Client: A tryptophan sits on a helix in the middle of this site. What surrounds it?

Consultant: A phenylalanine, a tyrosine and a rim of charged residues. The target is an ATPase from Anabaena sp. FACHB-1237, possibly just one domain. Every structure and binding outcome here is predicted from modelled interfaces, not measured.

Client: These are the sequences, numbered sequentially rather than by an antibody scheme.

Target: MDNLLSQVKAESSAINSVNIGNISIFGGADKSYESDPLMDNLLSQVKGDIAKKEAEEELRKQAEIAREKQRQAEIKAQELVKLEKQAQEWLKKLDPLSTEGLWFEGFARNYPSKLAAAIDYLNDN

Starting nanobody: QVQLVESGGGLVQAGDSLRLSCAASGRTDSIKILGWFRQAPGKERERVASIFIPLNIIDYADSVKGRFTISRDNAKRTLYLQMNTLKPEDTAVYYCAARTRSGKDYWGQGTQVTVSS

The first mutant combines Ile57Trp in CDR2 with Arg101Asp in CDR3. Ile57 lies against target Phe107, Asn110 and Tyr111, while Arg101 has no steady partner. How does it fare?

Consultant: It ranks far lower than the start, and the model cannot place it reliably. Either the added bulk or the reversed charge could be responsible.

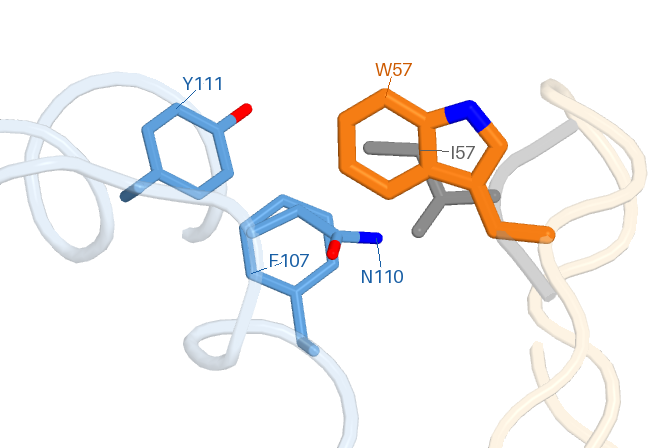
Ile57Trp near target Phe107, Asn110 and Tyr111, with the old side chain gray, the new one orange and the target's residues blue. Each close-up shows one of several predicted models, with close polar atoms joined by dashes; the description keeps to bonds found in a majority of the models.

Client: And Ile57Gln alone, against those same three residues?

Consultant: The ranking is essentially unchanged, so the start remains the current lead. Glutamine still touches target Phe107 and hydrogen-bonds to its backbone, perhaps offsetting the contacts it gives up.

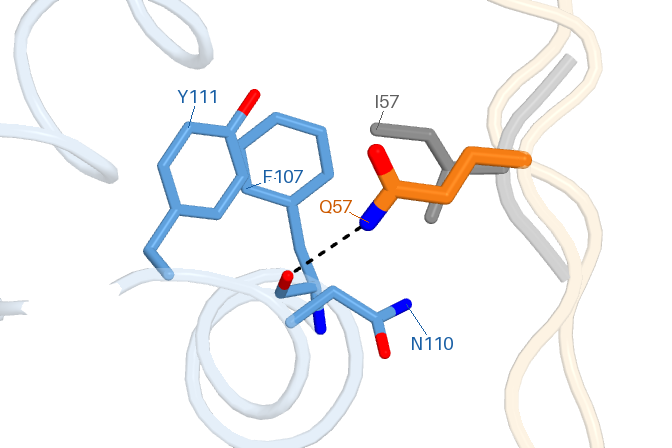
Ile57Gln beside target Phe107, Asn110 and Tyr111.

Client: In CDR1, Leu34 only grazes target Trp103. What about Leu34Ile?

Consultant: That mutant is more likely to bind, by the model, and becomes the current lead. Isoleucine also just grazes Trp103, while binder Lys32 replaces Ile33 against target Tyr121. The loop may settle differently, but the contacts don't clearly explain the gain.

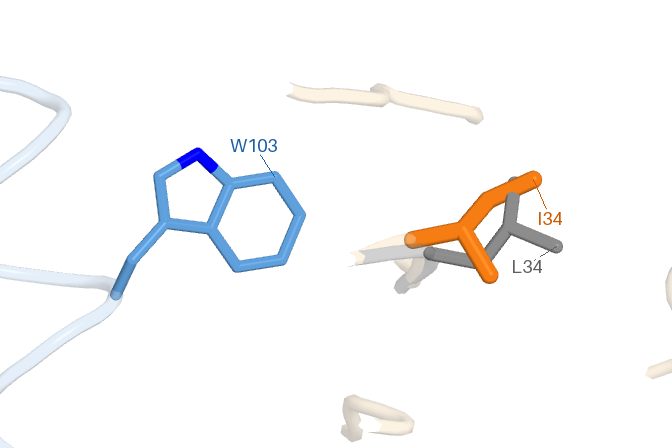
Leu34Ile near target Trp103.

Client: Leu55 in CDR2 rests on target Phe107 and Asp120. How does Leu55Asn compare?

Consultant: It ranks lower. Asparagine only brushes target Tyr111 and Asp120, so it probably surrenders the Phe107 contact without gaining a useful polar one.

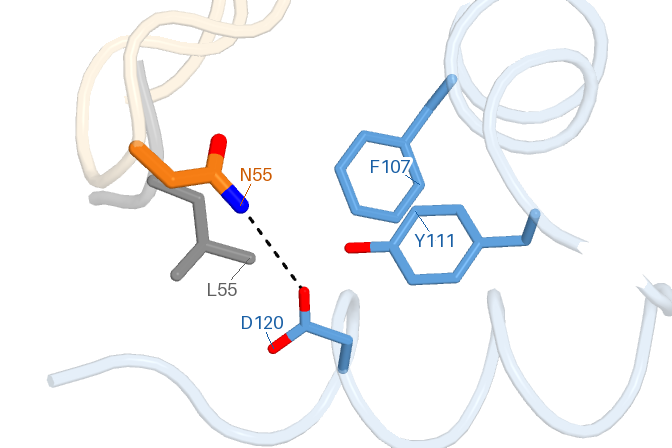
Leu55Asn with target Phe107, Tyr111 and Asp120.

Client: Phe52, also in CDR2, meets target Phe107 and Tyr121. What happens with Phe52Leu?

Consultant: Binding becomes far less likely, by the model, and no dependable complex emerges. Leucine is hydrophobic too, but may be too short to span the two target rings.

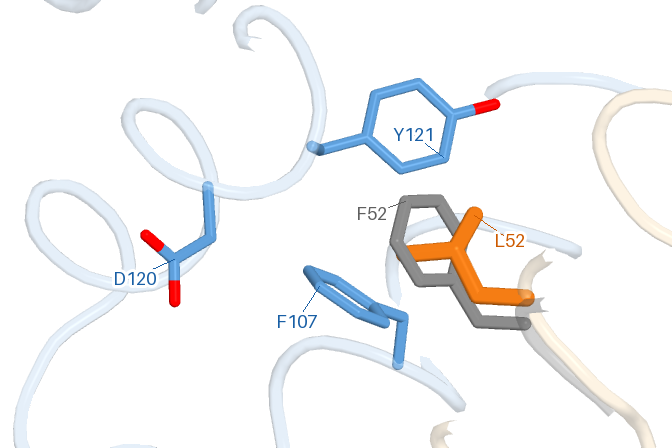
Phe52Leu among target Phe107, Asp120 and Tyr121.

Client: Suppose Phe52Tyr comes with Arg99Ile. In CDR3, Arg99 touches target Trp103 and forms a salt bridge with Glu100.

Consultant: The pair ranks lower. Tyr52 keeps both aromatic contacts and hydrogen-bonds to the backbone of target Asp120 and Tyr121. Ile99 touches target Thr99, Glu100 and Trp103 without the salt bridge, and binder Leu55 leaves Phe107. Neither substitution can be blamed separately.

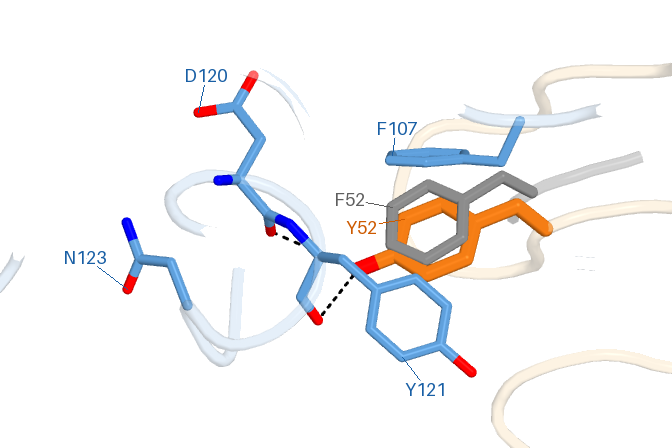
Phe52Tyr with target Phe107, Asp120, Tyr121 and Asn123.

Client: In the current lead, Asp59 of CDR2 sits against target Gly106. What does Asp59Gln do?

Consultant: By the model, it is less likely to bind. Glutamine adds contact with target Arg109 and a hydrogen bond to Asn110, but binder Ile57 loses Asn110 and Tyr111. A short, negative side chain may fit better beside the positive Arg109.

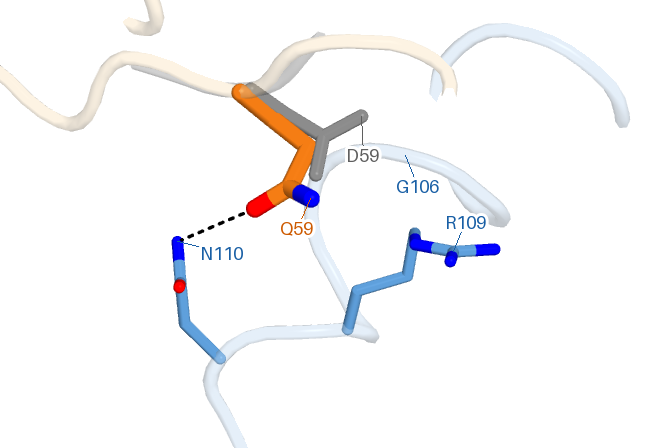
Asp59Gln beside target Gly106, Arg109 and Asn110.

Client: Next is Lys32Trp with Arg99Asn. Lys32 touches target Tyr121 and hydrogen-bonds to its backbone, and Arg99 still meets Glu100 and Trp103.

Consultant: This mutant ranks far lower, with no trustworthy placement. Two contacting, positively charged side chains disappear beside an acidic surface, which may matter, but their effects can't be separated.

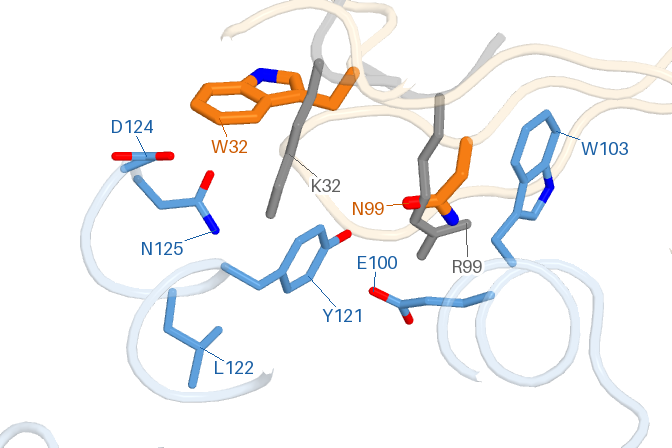
Lys32Trp and Arg99Asn with target Glu100, Trp103, Tyr121, Leu122, Asp124 and Asn125.

Client: What about Phe52Tyr with Leu55Arg? Both old residues touch target Phe107, with Phe52 also on Tyr121 and Leu55 on Asp120.

Consultant: Together they rank higher and carry forward into the current lead. Tyr52 keeps both rings and hydrogen-bonds to target Asp124, while Arg55 forms salt bridges with Asp120 and Asp124. Binder Lys32 now engages Asp124 too. The pair seems to match this acidic edge while preserving the aromatic contacts.

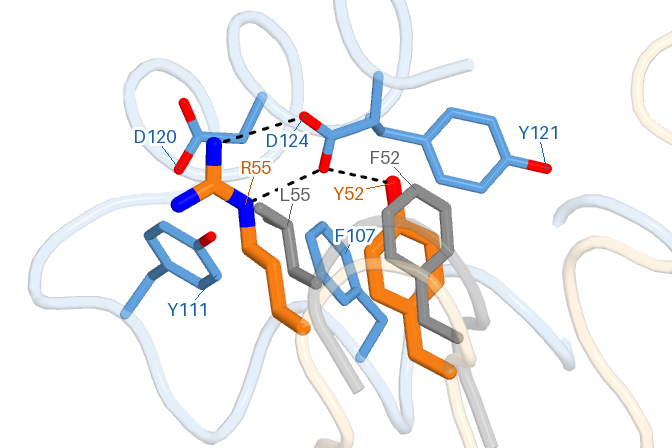
Phe52Tyr and Leu55Arg with target Phe107, Tyr111, Asp120, Tyr121 and Asp124.

Client: Ile57 now touches target Phe107 and Asn110. How does Ile57Asn fare?

Consultant: It ranks below the current lead. Asparagine hardly reaches either residue. Since the longer glutamine is tolerated in the starting design, the trouble is probably reach more than polarity.

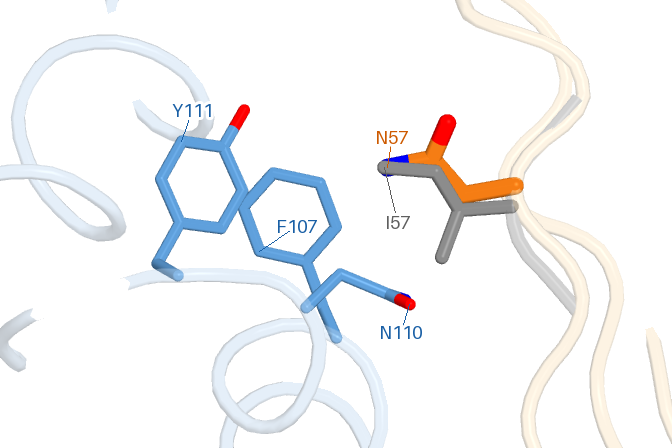
Ile57Asn near target Phe107, Asn110 and Tyr111.

Client: In this lead, Asp59 touches target Gly106 and forms a salt bridge with Arg109. And Asp59Trp?

Consultant: The model makes it far less likely to bind. Tryptophan lies against both residues but cannot form the salt bridge. As with glutamine, a larger, neutral side chain seems a poor match for this spot.

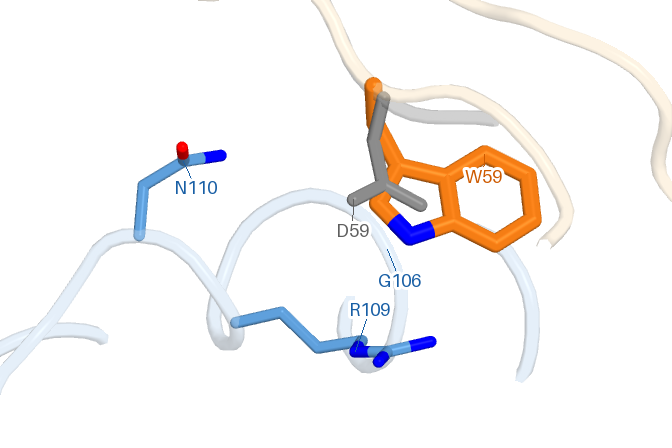
Asp59Trp against target Gly106, Arg109 and Asn110.

Client: Tyr52 contacts target Phe107 and Tyr121 and hydrogen-bonds to Asp124. What comes of Tyr52Lys?

Consultant: A lower ranking. Lysine's long chain still touches both rings, and it hydrogen-bonds to the backbone of target Tyr121 and Asn123. However, both it and binder Lys32 lose Asp124, which may be the cost.

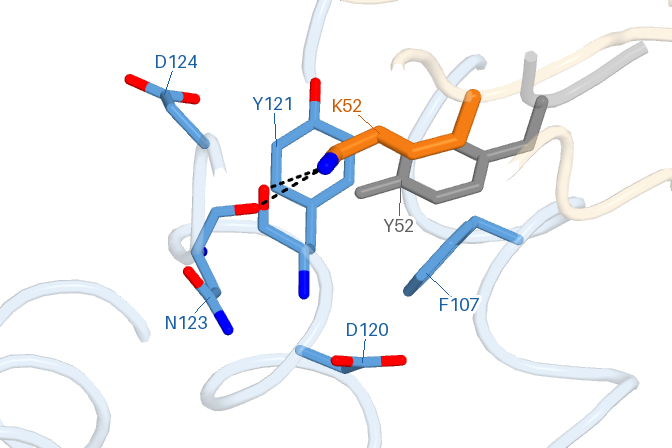
Tyr52Lys with target Phe107, Asp120, Tyr121, Asn123 and Asp124.

Client: And Tyr52Met, replacing that same tyrosine?

Consultant: That one ranks far lower. Methionine touches target Phe107 and Tyr121 but makes no hydrogen bond, and the Asp124 contacts vanish again. Having neither a ring nor a polar tip may explain why it falls further than lysine.

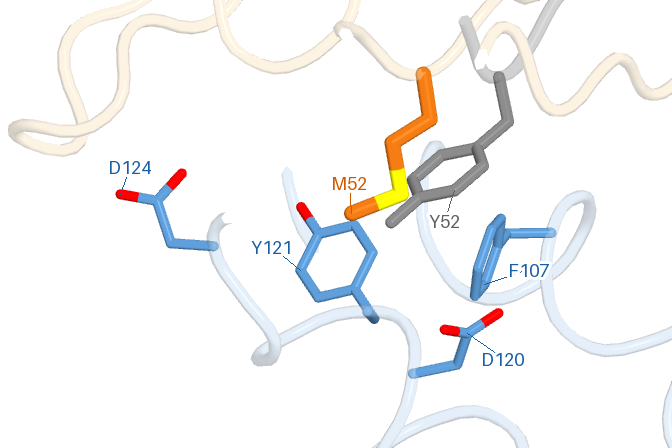
Tyr52Met with target Phe107, Asp120, Tyr121 and Asp124.

Client: Asp105 in CDR3 touches target Thr99 and hydrogen-bonds to Trp103. What about Asp105Tyr?

Consultant: It is far less likely to bind, by the model, which finds no convincing arrangement. A large ring may not fit where the small carboxylate accepts that bond.

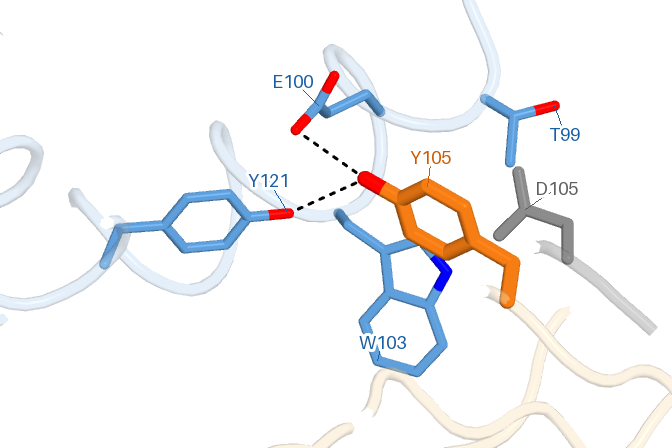
Asp105Tyr near target Thr99, Glu100, Trp103 and Tyr121.

Client: How does Tyr52Trp do in the tyrosine's place among target Phe107, Tyr121 and Asp124?

Consultant: It ranks lower. Tryptophan touches all three plus target Asn125, and binder Lys32 forms a salt bridge with Asp124. But the hydroxyl's bond to Asp124 is gone, as is Lys32's bond to its backbone. Extra surface apparently doesn't compensate.

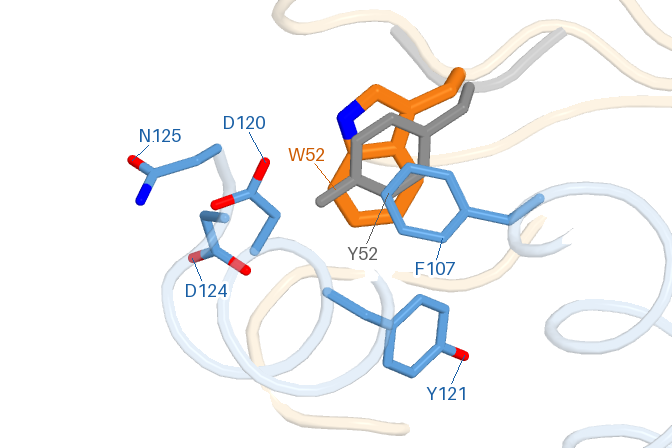
Tyr52Trp with target Phe107, Asp120, Tyr121, Asp124 and Asn125.

Client: Now Arg99Ile alone, where the arginine touches target Trp103 and pairs with Glu100?

Consultant: It ranks higher and becomes the current lead. Ile99 rests on target Thr99 and Glu100, so the salt bridge appears dispensable. Binder Phe37, Arg47 and Ser50 leave Trp103, while Tyr52 reaches it and Arg45 meets target Leu102. The compact side chain may let the nanobody seat differently. This design differs from the lower-ranking Phe52Tyr and Arg99Ile mutant only by Leu55Arg, which supports the value of Arg55 in this setting.

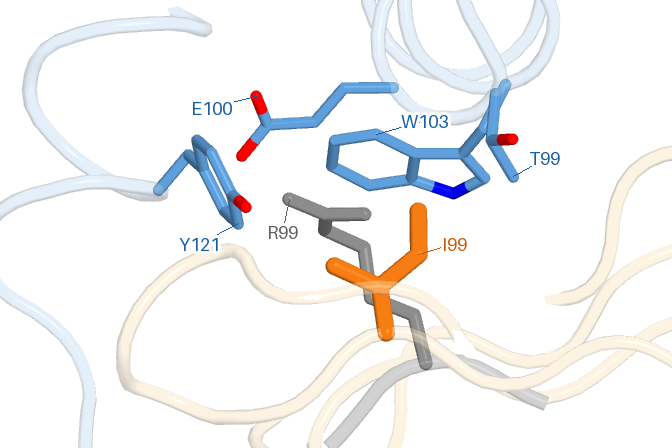
Arg99Ile with target Thr99, Glu100, Trp103 and Tyr121.

Client: Pro54 in CDR2 lies against target Asp124. What does Pro54Ser do?

Consultant: Binding is less likely, by the model. Serine hydrogen-bonds to Asp124, but binder Ile57 loses target Phe107 and Asp59 loses Gly106. Proline's rigidity may hold the loop in position.

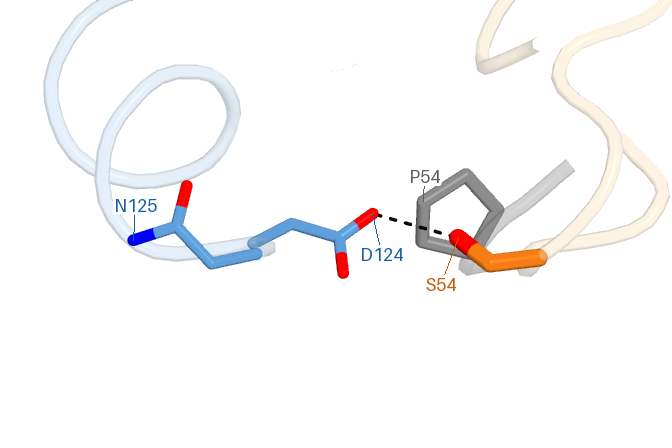
Pro54Ser beside target Asp124 and Asn125.

Client: And Gly103Thr with Asp105Tyr, both in CDR3? Gly103 skims target Glu100, and Asp105 now hydrogen-bonds to Thr99.

Consultant: The mutant ranks lower. Thr103 only brushes target Glu100 and Tyr121, while Tyr105 touches Thr99 and Glu100 without a hydrogen bond. Binder Trp107 loses its bond to Thr99 as well. Those losses may explain the drop, though neither substitution is isolated here.

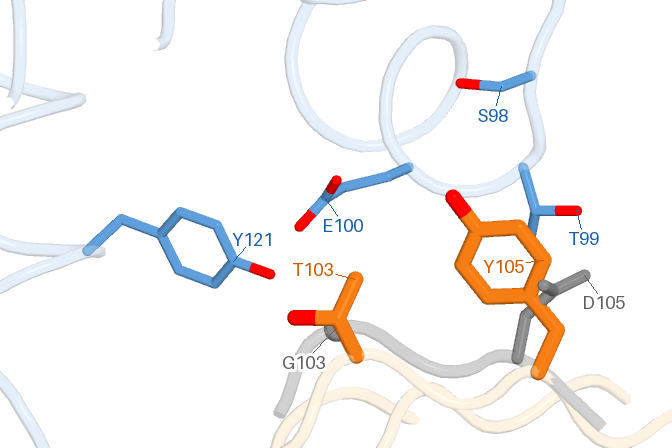
Gly103Thr and Asp105Tyr with target Ser98, Thr99, Glu100 and Tyr121.

Client: Which design is best overall?

Consultant: The one carrying Leu34Ile, Phe52Tyr, Leu55Arg and Arg99Ile. It ranks far higher than the start, and its predicted interface is confident.

Final nanobody: QVQLVESGGGLVQAGDSLRLSCAASGRTDSIKIIGWFRQAPGKERERVASIYIPRNIIDYADSVKGRFTISRDNAKRTLYLQMNTLKPEDTAVYYCAAITRSGKDYWGQGTQVTVSS

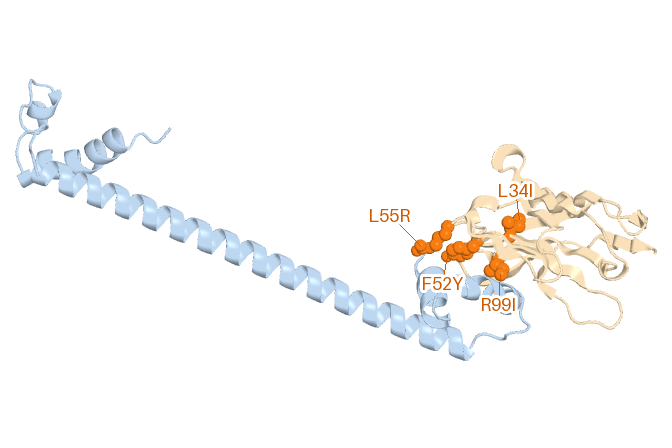
The final complex, with the target pale blue, the binder pale orange and the side chains that differ from the start as orange spheres.

Client: So what does this target want from a binder?

Consultant: The predictions favor covering its aromatic patch of Trp103, Phe107 and Tyr121 while pairing with the acidic edge at Asp120 and Asp124. Tyrosine at binder position 52 does both, helped by arginine at 55 and the original Lys32 and Ile33. Around them, the model prefers proline at 54, enough length at 57 to reach target Phe107, and aspartate at 59 near target Gly106, Arg109 and Asn110. It also favors isoleucine at 34 and, with Arg55 present, at 99. Aspartate at 105 hydrogen-bonds to target Thr99, while framework residues 37, 45 and 47 cover target Leu102.

The predictions argue against nonpolar, ringless side chains at 52, asparagine at 55 or 57, and bulky rings at 59 or 105. They also show that a new hydrogen bond can come with a lower ranking when neighboring contacts are lost.